Biochemist: Which surface does this minibinder cover? Its target is a STAS/SEC14 domain-containing protein from Bacteroidota.

Target sequence: MSTVVSQAEKVTIKEQTDVQAAMITFHGSLKSEEYRAAMLSNYDLCQQPHIKNWLQNNTDAGVLSLDDQKWVSENLIPKAAQEVEKIAVVVSKDVFRKFAAKNILDKQKGKLNFQYFNNLEDAKAWLKA

Starting binder: SSPQELNQKVQILLILAKFVPPSKKPAVDKVLADVERAPEDEKVIKGLEDLIFEFIEMIRRAQ

Predicted complex (target, then binder):
Amino acid sequence: MSTVVSQAEKVTIKEQTDVQAAMITFHGSLKSEEYRAAMLSNYDLCQQPHIKNWLQNNTDAGVLSLDDQKWVSENLIPKAAQEVEKIAVVVSKDVFRKFAAKNILDKQKGKLNFQYFNNLEDAKAWLKA
Amino acid sequence: SSPQELNQKVQILLILAKFVPPSKKPAVDKVLADVERAPEDEKVIKGLEDLIFEFIEMIRRAQ
Repeated sequence: MSTVVSQAEKVTIKEQTDVQAAMITFHGSLKSEEYRAAMLSNYDLCQQPHIKNWLQNNTDAGVLSLDDQKWVSENLIPKAAQEVEKIAVVVSKDVFRKFAAKNILDKQKGKLNFQYFNNLEDAKAWLKA
Repeated sequence: SSPQELNQKVQILLILAKFVPPSKKPAVDKVLADVERAPEDEKVIKGLEDLIFEFIEMIRRAQ
């Protein structure tokens, strides 16, 4: 079950009730201000009492500036980690197979419960566990 | 190879960096500076990939 919370040309935010997730999906590249606003909107959604998880679909995501990627790692993820139990990110199959297949971060108890996936179905299955 | 995949690799590195010793920050900063300067340079891309693999191995060994 999903409910569209925000729809723009290049980004969609949905509530995915079956996995209790705020889901953000990117389609192409956004300007820095638009990207950060979208990520902060998904963070705001995570503050609702029935949202336990962050689900990000980057399969069709565009290019981000290095400053935006640092902002995500240094500012956004720490804020989101305070509000959610699990963070799932879907990446390209090539990147996943090469670098993310082990999902070694799931053993970092107490720091960040974060995993990469190469498809949305596996990400949702992990969020339900 | 694609700019989108390069972005995803950088994000992976930055997340992994949270779980390695702070002494690795200069190596991360150098790789990021190289990617910003020359994102299509094969040596730069290999340096990024090598550092990701180094961090994966460090985290795996610490378990």

Structural biologist: It covers target helices bearing L66, Q69, I77, V95 and F99, neighboring loops, and the strand residues F114 and Y116. All structures and binding outcomes here are computational estimates, with no measurement behind them.

Biochemist: What does the binder substitution K9M do?

Structural biologist: K9, in the first helix, rests against target F99. The change is predicted to be neutral, so the starting design remains the incumbent, our best so far. Methionine only grazes target V95, apparently adding little useful packing.

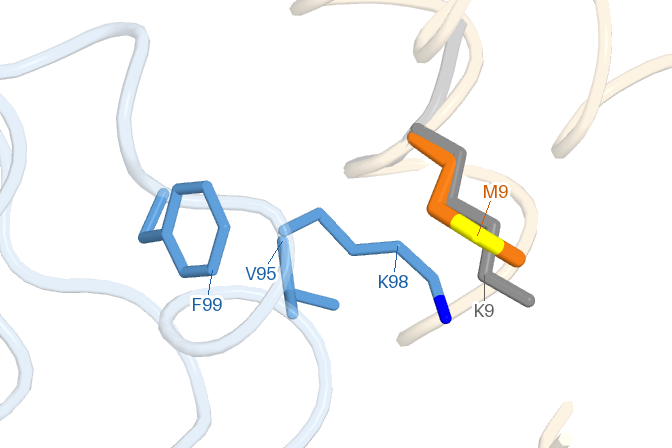
K9M near target V95, K98 and F99, with the old side chain gray, the new one orange and target residues blue. Here and below, any dashes link polar atoms that lie close in one sampled model; the text counts only contacts that most of the models share.

Biochemist: And V10L with I56N?

Structural biologist: V10 touches target Q69, while I56, in the third helix, meets target F99 and I104. The variant scores below the incumbent. L10 hardly reaches Q69, and N56 trades packing for a hydrogen bond to the F99 backbone. Either loss of contact could be responsible.

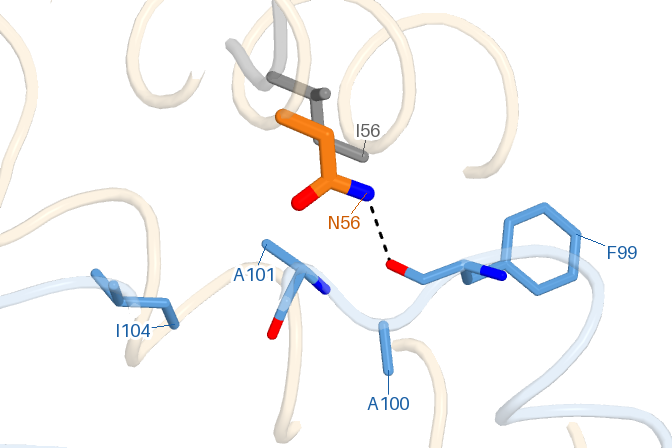
I56N beside target F99 and I104.

Biochemist: What about N7S?

Structural biologist: N7 lies against target V63, L64 and Q69, hydrogen-bonding to the L64 backbone. Predicted binding is stronger, and this becomes the incumbent. S7 keeps that bond and adds one from its own backbone to Q69. A smaller side chain may let the helix sit more comfortably against the loop.

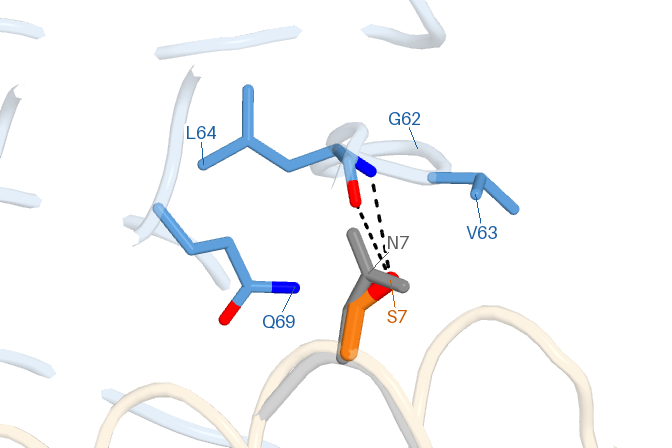
N7S among target V63, L64 and Q69.

Biochemist: How does L32E fare?

Structural biologist: L32, in the second helix, just brushes target L66 and K70. The substitution is predicted to be deleterious, although E32 contacts L66 and forms a salt bridge with K70. The contacts don't explain this, though stripping water from a carboxylate beside leucine may be costly.

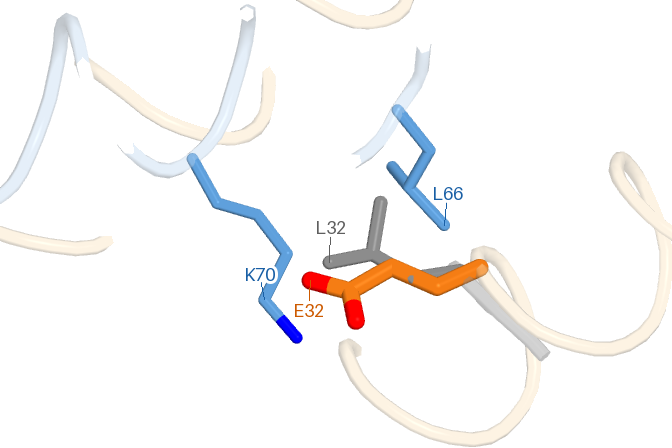
L32E facing target L66 and K70.

Biochemist: And F53E?

Structural biologist: F53, in the third helix, leans on target K98 and F99. The variant scores about level, and the incumbent stays. E53 still touches F99, suggesting that the aromatic ring is dispensable.

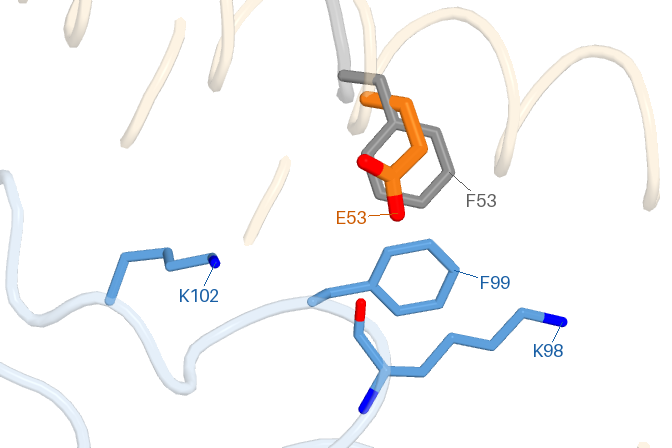
F53E near target K98, F99 and K102.

Biochemist: What happens with E5Q and L14K?

Structural biologist: E5 hydrogen-bonds to target S92, touches V95 and sits near the like-charged D94. L14 contacts target Q69 and K70, and its backbone bonds to S73. The pair scores far below the incumbent, and no reliable bound arrangement emerges. Lysine might repel K70, but neither substitution is tested alone.

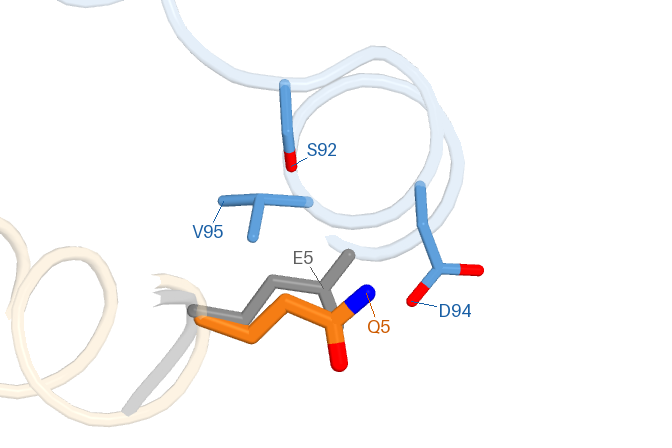
E5Q, overlaid on the earlier design's pose, near target S92, D94 and V95.

Biochemist: How about V10I with I15T?

Structural biologist: V10 sits against target L66 and Q69, and I15 against target I77. Predicted binding is weaker. I10 retains only Q69, while T15 leaves I77 to touch target F114 and hydrogen-bond to Y116. A hydroxyl may suit that hydrophobic patch poorly, or I10 may be the problem.

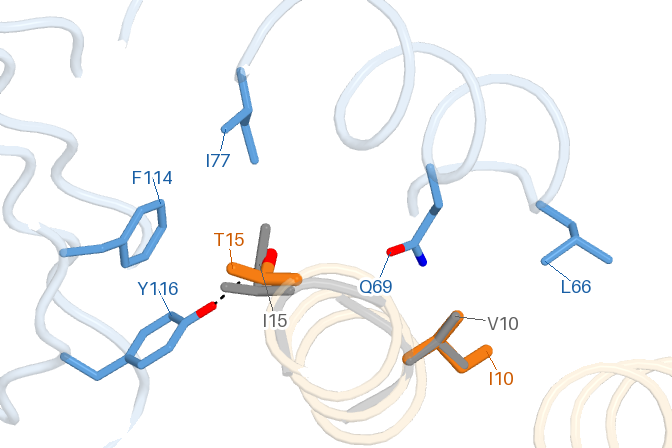
I15T and V10I with target L66, Q69, I77, F114 and Y116.

Biochemist: And V10T with I15M?

Structural biologist: These start from the same contacts, V10 on target L66 and Q69, I15 on I77. The variant is superior by the score, and both substitutions carry forward. T10 keeps L66 and hydrogen-bonds to Q69, while M15 spans target I77 and F114. Threonine adds a hydroxyl at about valine's size, and methionine offers flexible hydrophobic reach, so either could help.

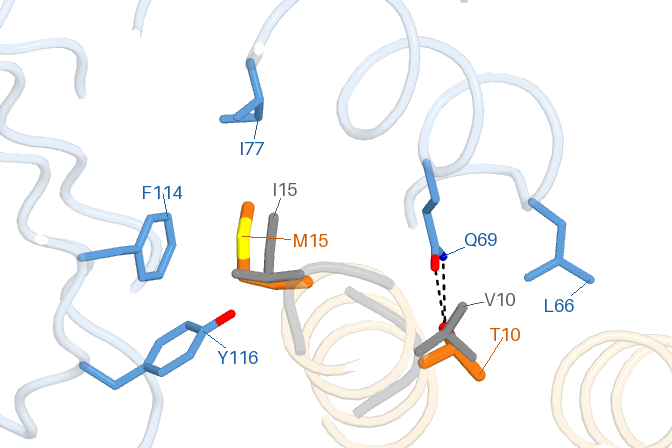
I15M and V10T with target L66, Q69, I77 and F114.

Biochemist: What do L14Y and F53Q do?

Structural biologist: L14 covers target Q69 and K70, and F53 covers target K98 and F99. Together the changes are predicted to be deleterious. Y14 adds contact with target S73, but Q53 barely reaches its partners. Since glutamate is tolerated at 53, I suspect tyrosine's bulk, though the lost packing may also count.

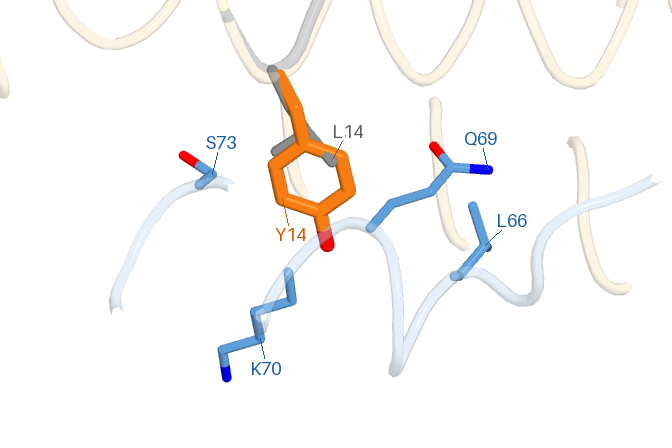
L14Y against target Q69, K70 and S73.

Biochemist: And K18L with K43R?

Structural biologist: K18 hydrogen-bonds to the backbone of target S73, while K43, in the third helix, has no lasting target contact. This variant scores above the incumbent and replaces it. L18 nestles against target S73 and I77, and R43 stays off the interface. Hydrophobic packing by leucine is the likelier cause, although the pair isn't separated.

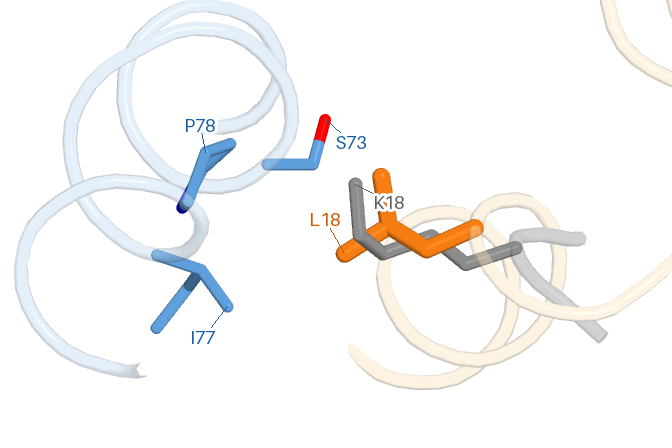
K18L beside target S73, I77 and P78.

Biochemist: What about E36Q?

Structural biologist: E36, in the second helix, touches target L66. Predicted binding is essentially unchanged, so glutamate stays. Q36 makes the same contact, suggesting that the charge matters little.

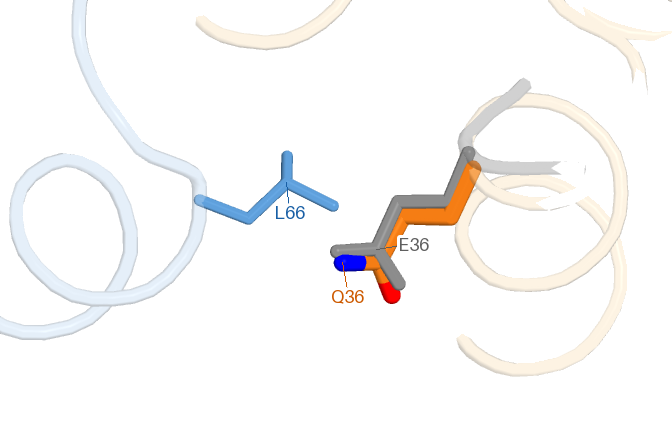
E36Q next to target L66.

Biochemist: How do K9E and L18E fare?

Structural biologist: K9 now lies along target V95 and F99, and L18 along S73 and I77. Predicted binding is much weaker. E9 gains a salt bridge to target K98 but loses F99, E18 loses I77, and the binder shifts position. Carboxylates probably fit these hydrophobic surfaces badly, though I can't apportion the damage.

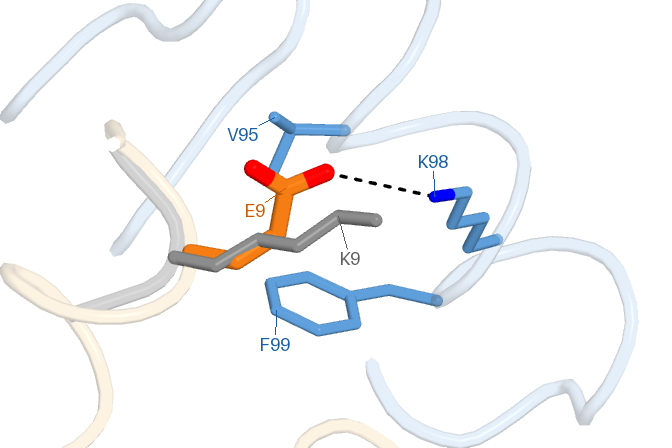
K9E near target V95, K98 and F99.

Biochemist: And M15V with I52L?

Structural biologist: M15 meets target I77 and F114, and I52, in the third helix, meets F99. The pair is predicted to be neutral and isn't kept. Both replacements preserve those contacts, so these sites seem to accept more than one hydrophobic shape.

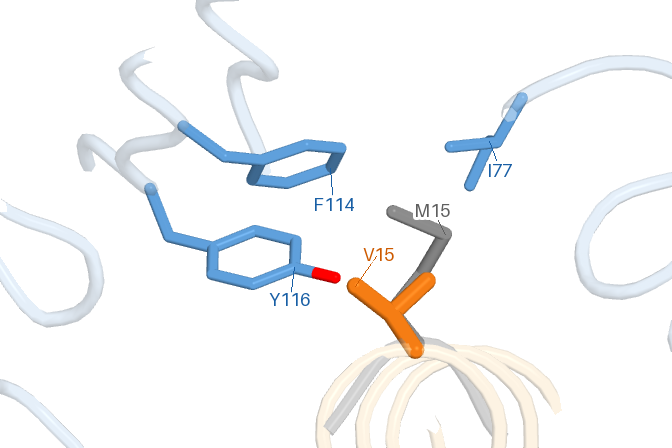
M15V among target I77, F114 and Y116.

Biochemist: What does K9Y do?

Structural biologist: K9 contacts target V95 and F99. The variant roughly ties with the incumbent, which stands. Y9 keeps both partners and adds target K98. With methionine also tolerated, a positive charge looks unnecessary here.

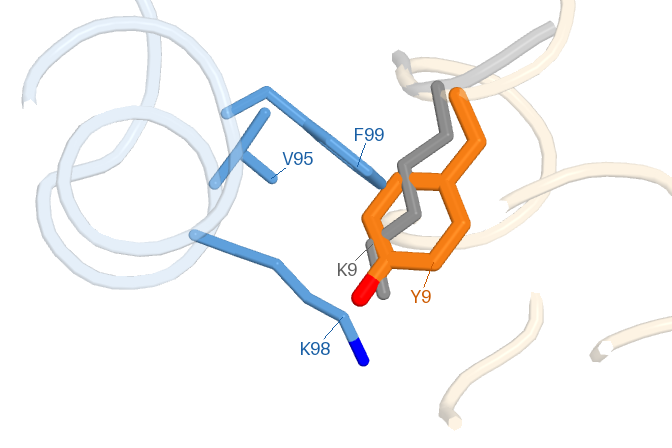
K9Y alongside target V95, K98 and F99.

Biochemist: And Q8T with E49Y?

Structural biologist: Q8 hydrogen-bonds to the target backbone at N58 and S92 and touches V91 and V95. E49, in the third helix, contacts target K98 and F99, forming a salt bridge with the lysine. The variant is far inferior by the score and cannot be placed with confidence. Threonine may be too short for glutamine's bonds, and tyrosine cannot supply the salt bridge.

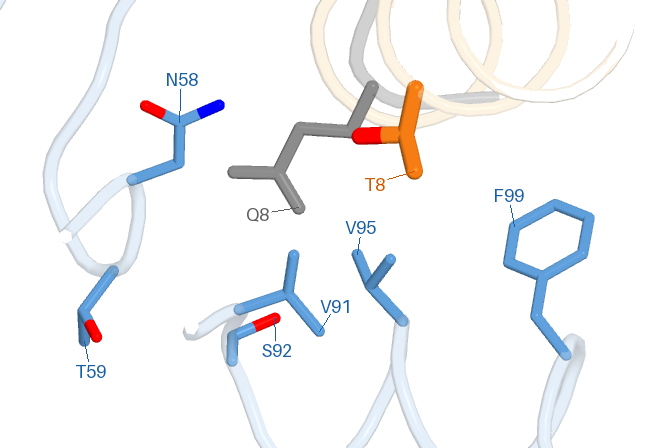
Q8T near target N58, V91, S92 and V95.

Biochemist: How about T10I?

Structural biologist: T10 hydrogen-bonds to target Q69. This single substitution is predicted to be strongly deleterious. I10 touches Q69 without that bond, and binder Q63 loses its bond to the target I104 backbone. Both the missing hydroxyl and the extra bulk probably matter, consistent with the earlier variants carrying leucine or isoleucine here.

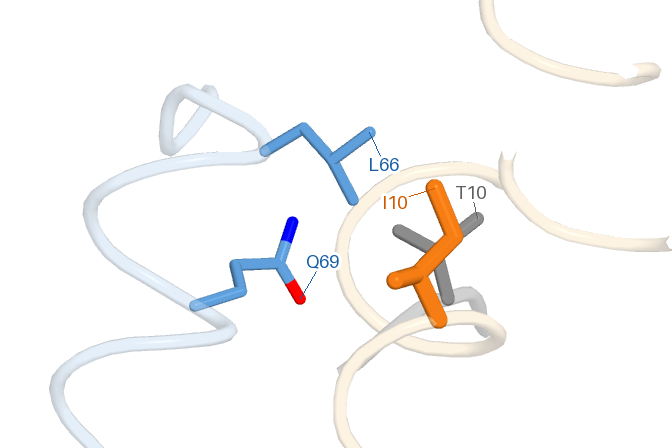
T10I beside target L66 and Q69.

Biochemist: What happens with Q4N and S7N?

Structural biologist: Q4 rests on target G62, while S7 touches V63 and bonds to the L64 backbone. The variant scores below the incumbent. Yet N4 adds bonds to the target backbone at A61 and V63, and N7 keeps the L64 bond. Binder Q8 does lose contact with target V91. Undoing N7S plausibly contributes, given that substitution's benefit on its own.

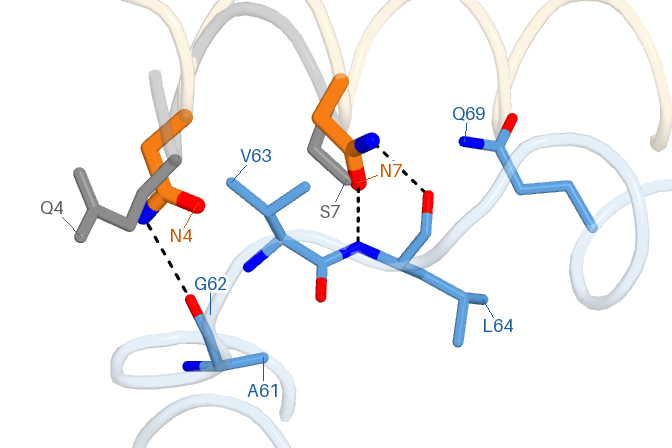
S7N and Q4N along target A61, G62, V63 and L64.

Biochemist: And Q8Y with Q11I?

Structural biologist: Q8 bridges the target backbone at N58 and S92. Q11 contacts target L64 and Q69, its backbone bonding to the latter. Predicted binding is far weaker, with no dependable placement from which to read contacts. Both variants that replace Q8 behave this way, which suggests an anchor, although each carries a second substitution.

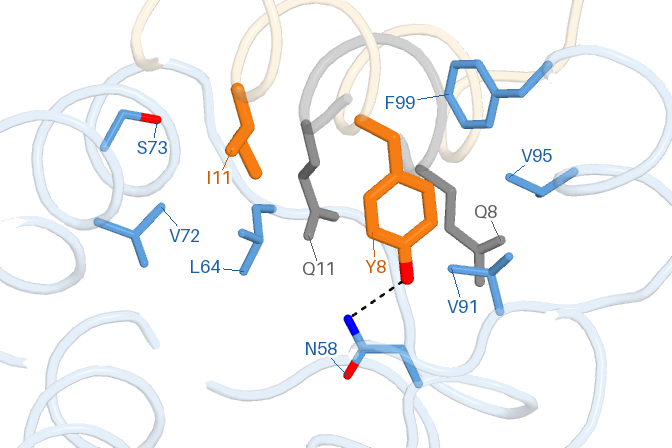
Q8Y and Q11I with target N58, L64, V91 and V95.

Biochemist: Which design comes out best overall?

Structural biologist: The one carrying N7S, V10T, I15M, K18L and K43R. It scores far above the start, and its interface is confidently predicted.

Final binder: SSPQELSQKTQILLMLALFVPPSKKPAVDKVLADVERAPEDERVIKGLEDLIFEFIEMIRRAQ

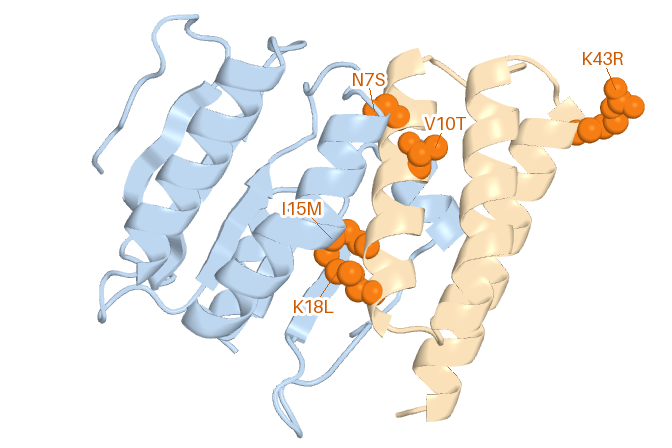
The final complex, with the target pale blue, the binder pale orange and side chains that differ from the start as orange spheres.

Biochemist: So what does this target want from a binder?

Structural biologist: The predictions favor a first helix with closely fitted polar groups followed by hydrophobic ones. That means serine at 7 for the target L64 backbone, glutamine at 8 for the N58 and S92 backbones, and threonine at 10 for Q69. Farther along, they favor leucine at 14, methionine or valine at 15 against target I77 and F114, and leucine at 18 against I77. On the third helix, I52 and I56 cover target F99 while E49 pairs with K98. The evidence is most direct at 7 and 10, since the other preferences rest on paired changes.

Binder positions 9, 36 and 53 allow some variety. The predictions disfavor larger hydrophobic residues at 10 and glutamate at 32, and, less certainly, replacing Q8, putting charge at 14 or 18, or making 15 or 56 polar. They also caution against counting on a new hydrogen bond or salt bridge when it displaces hydrophobic packing.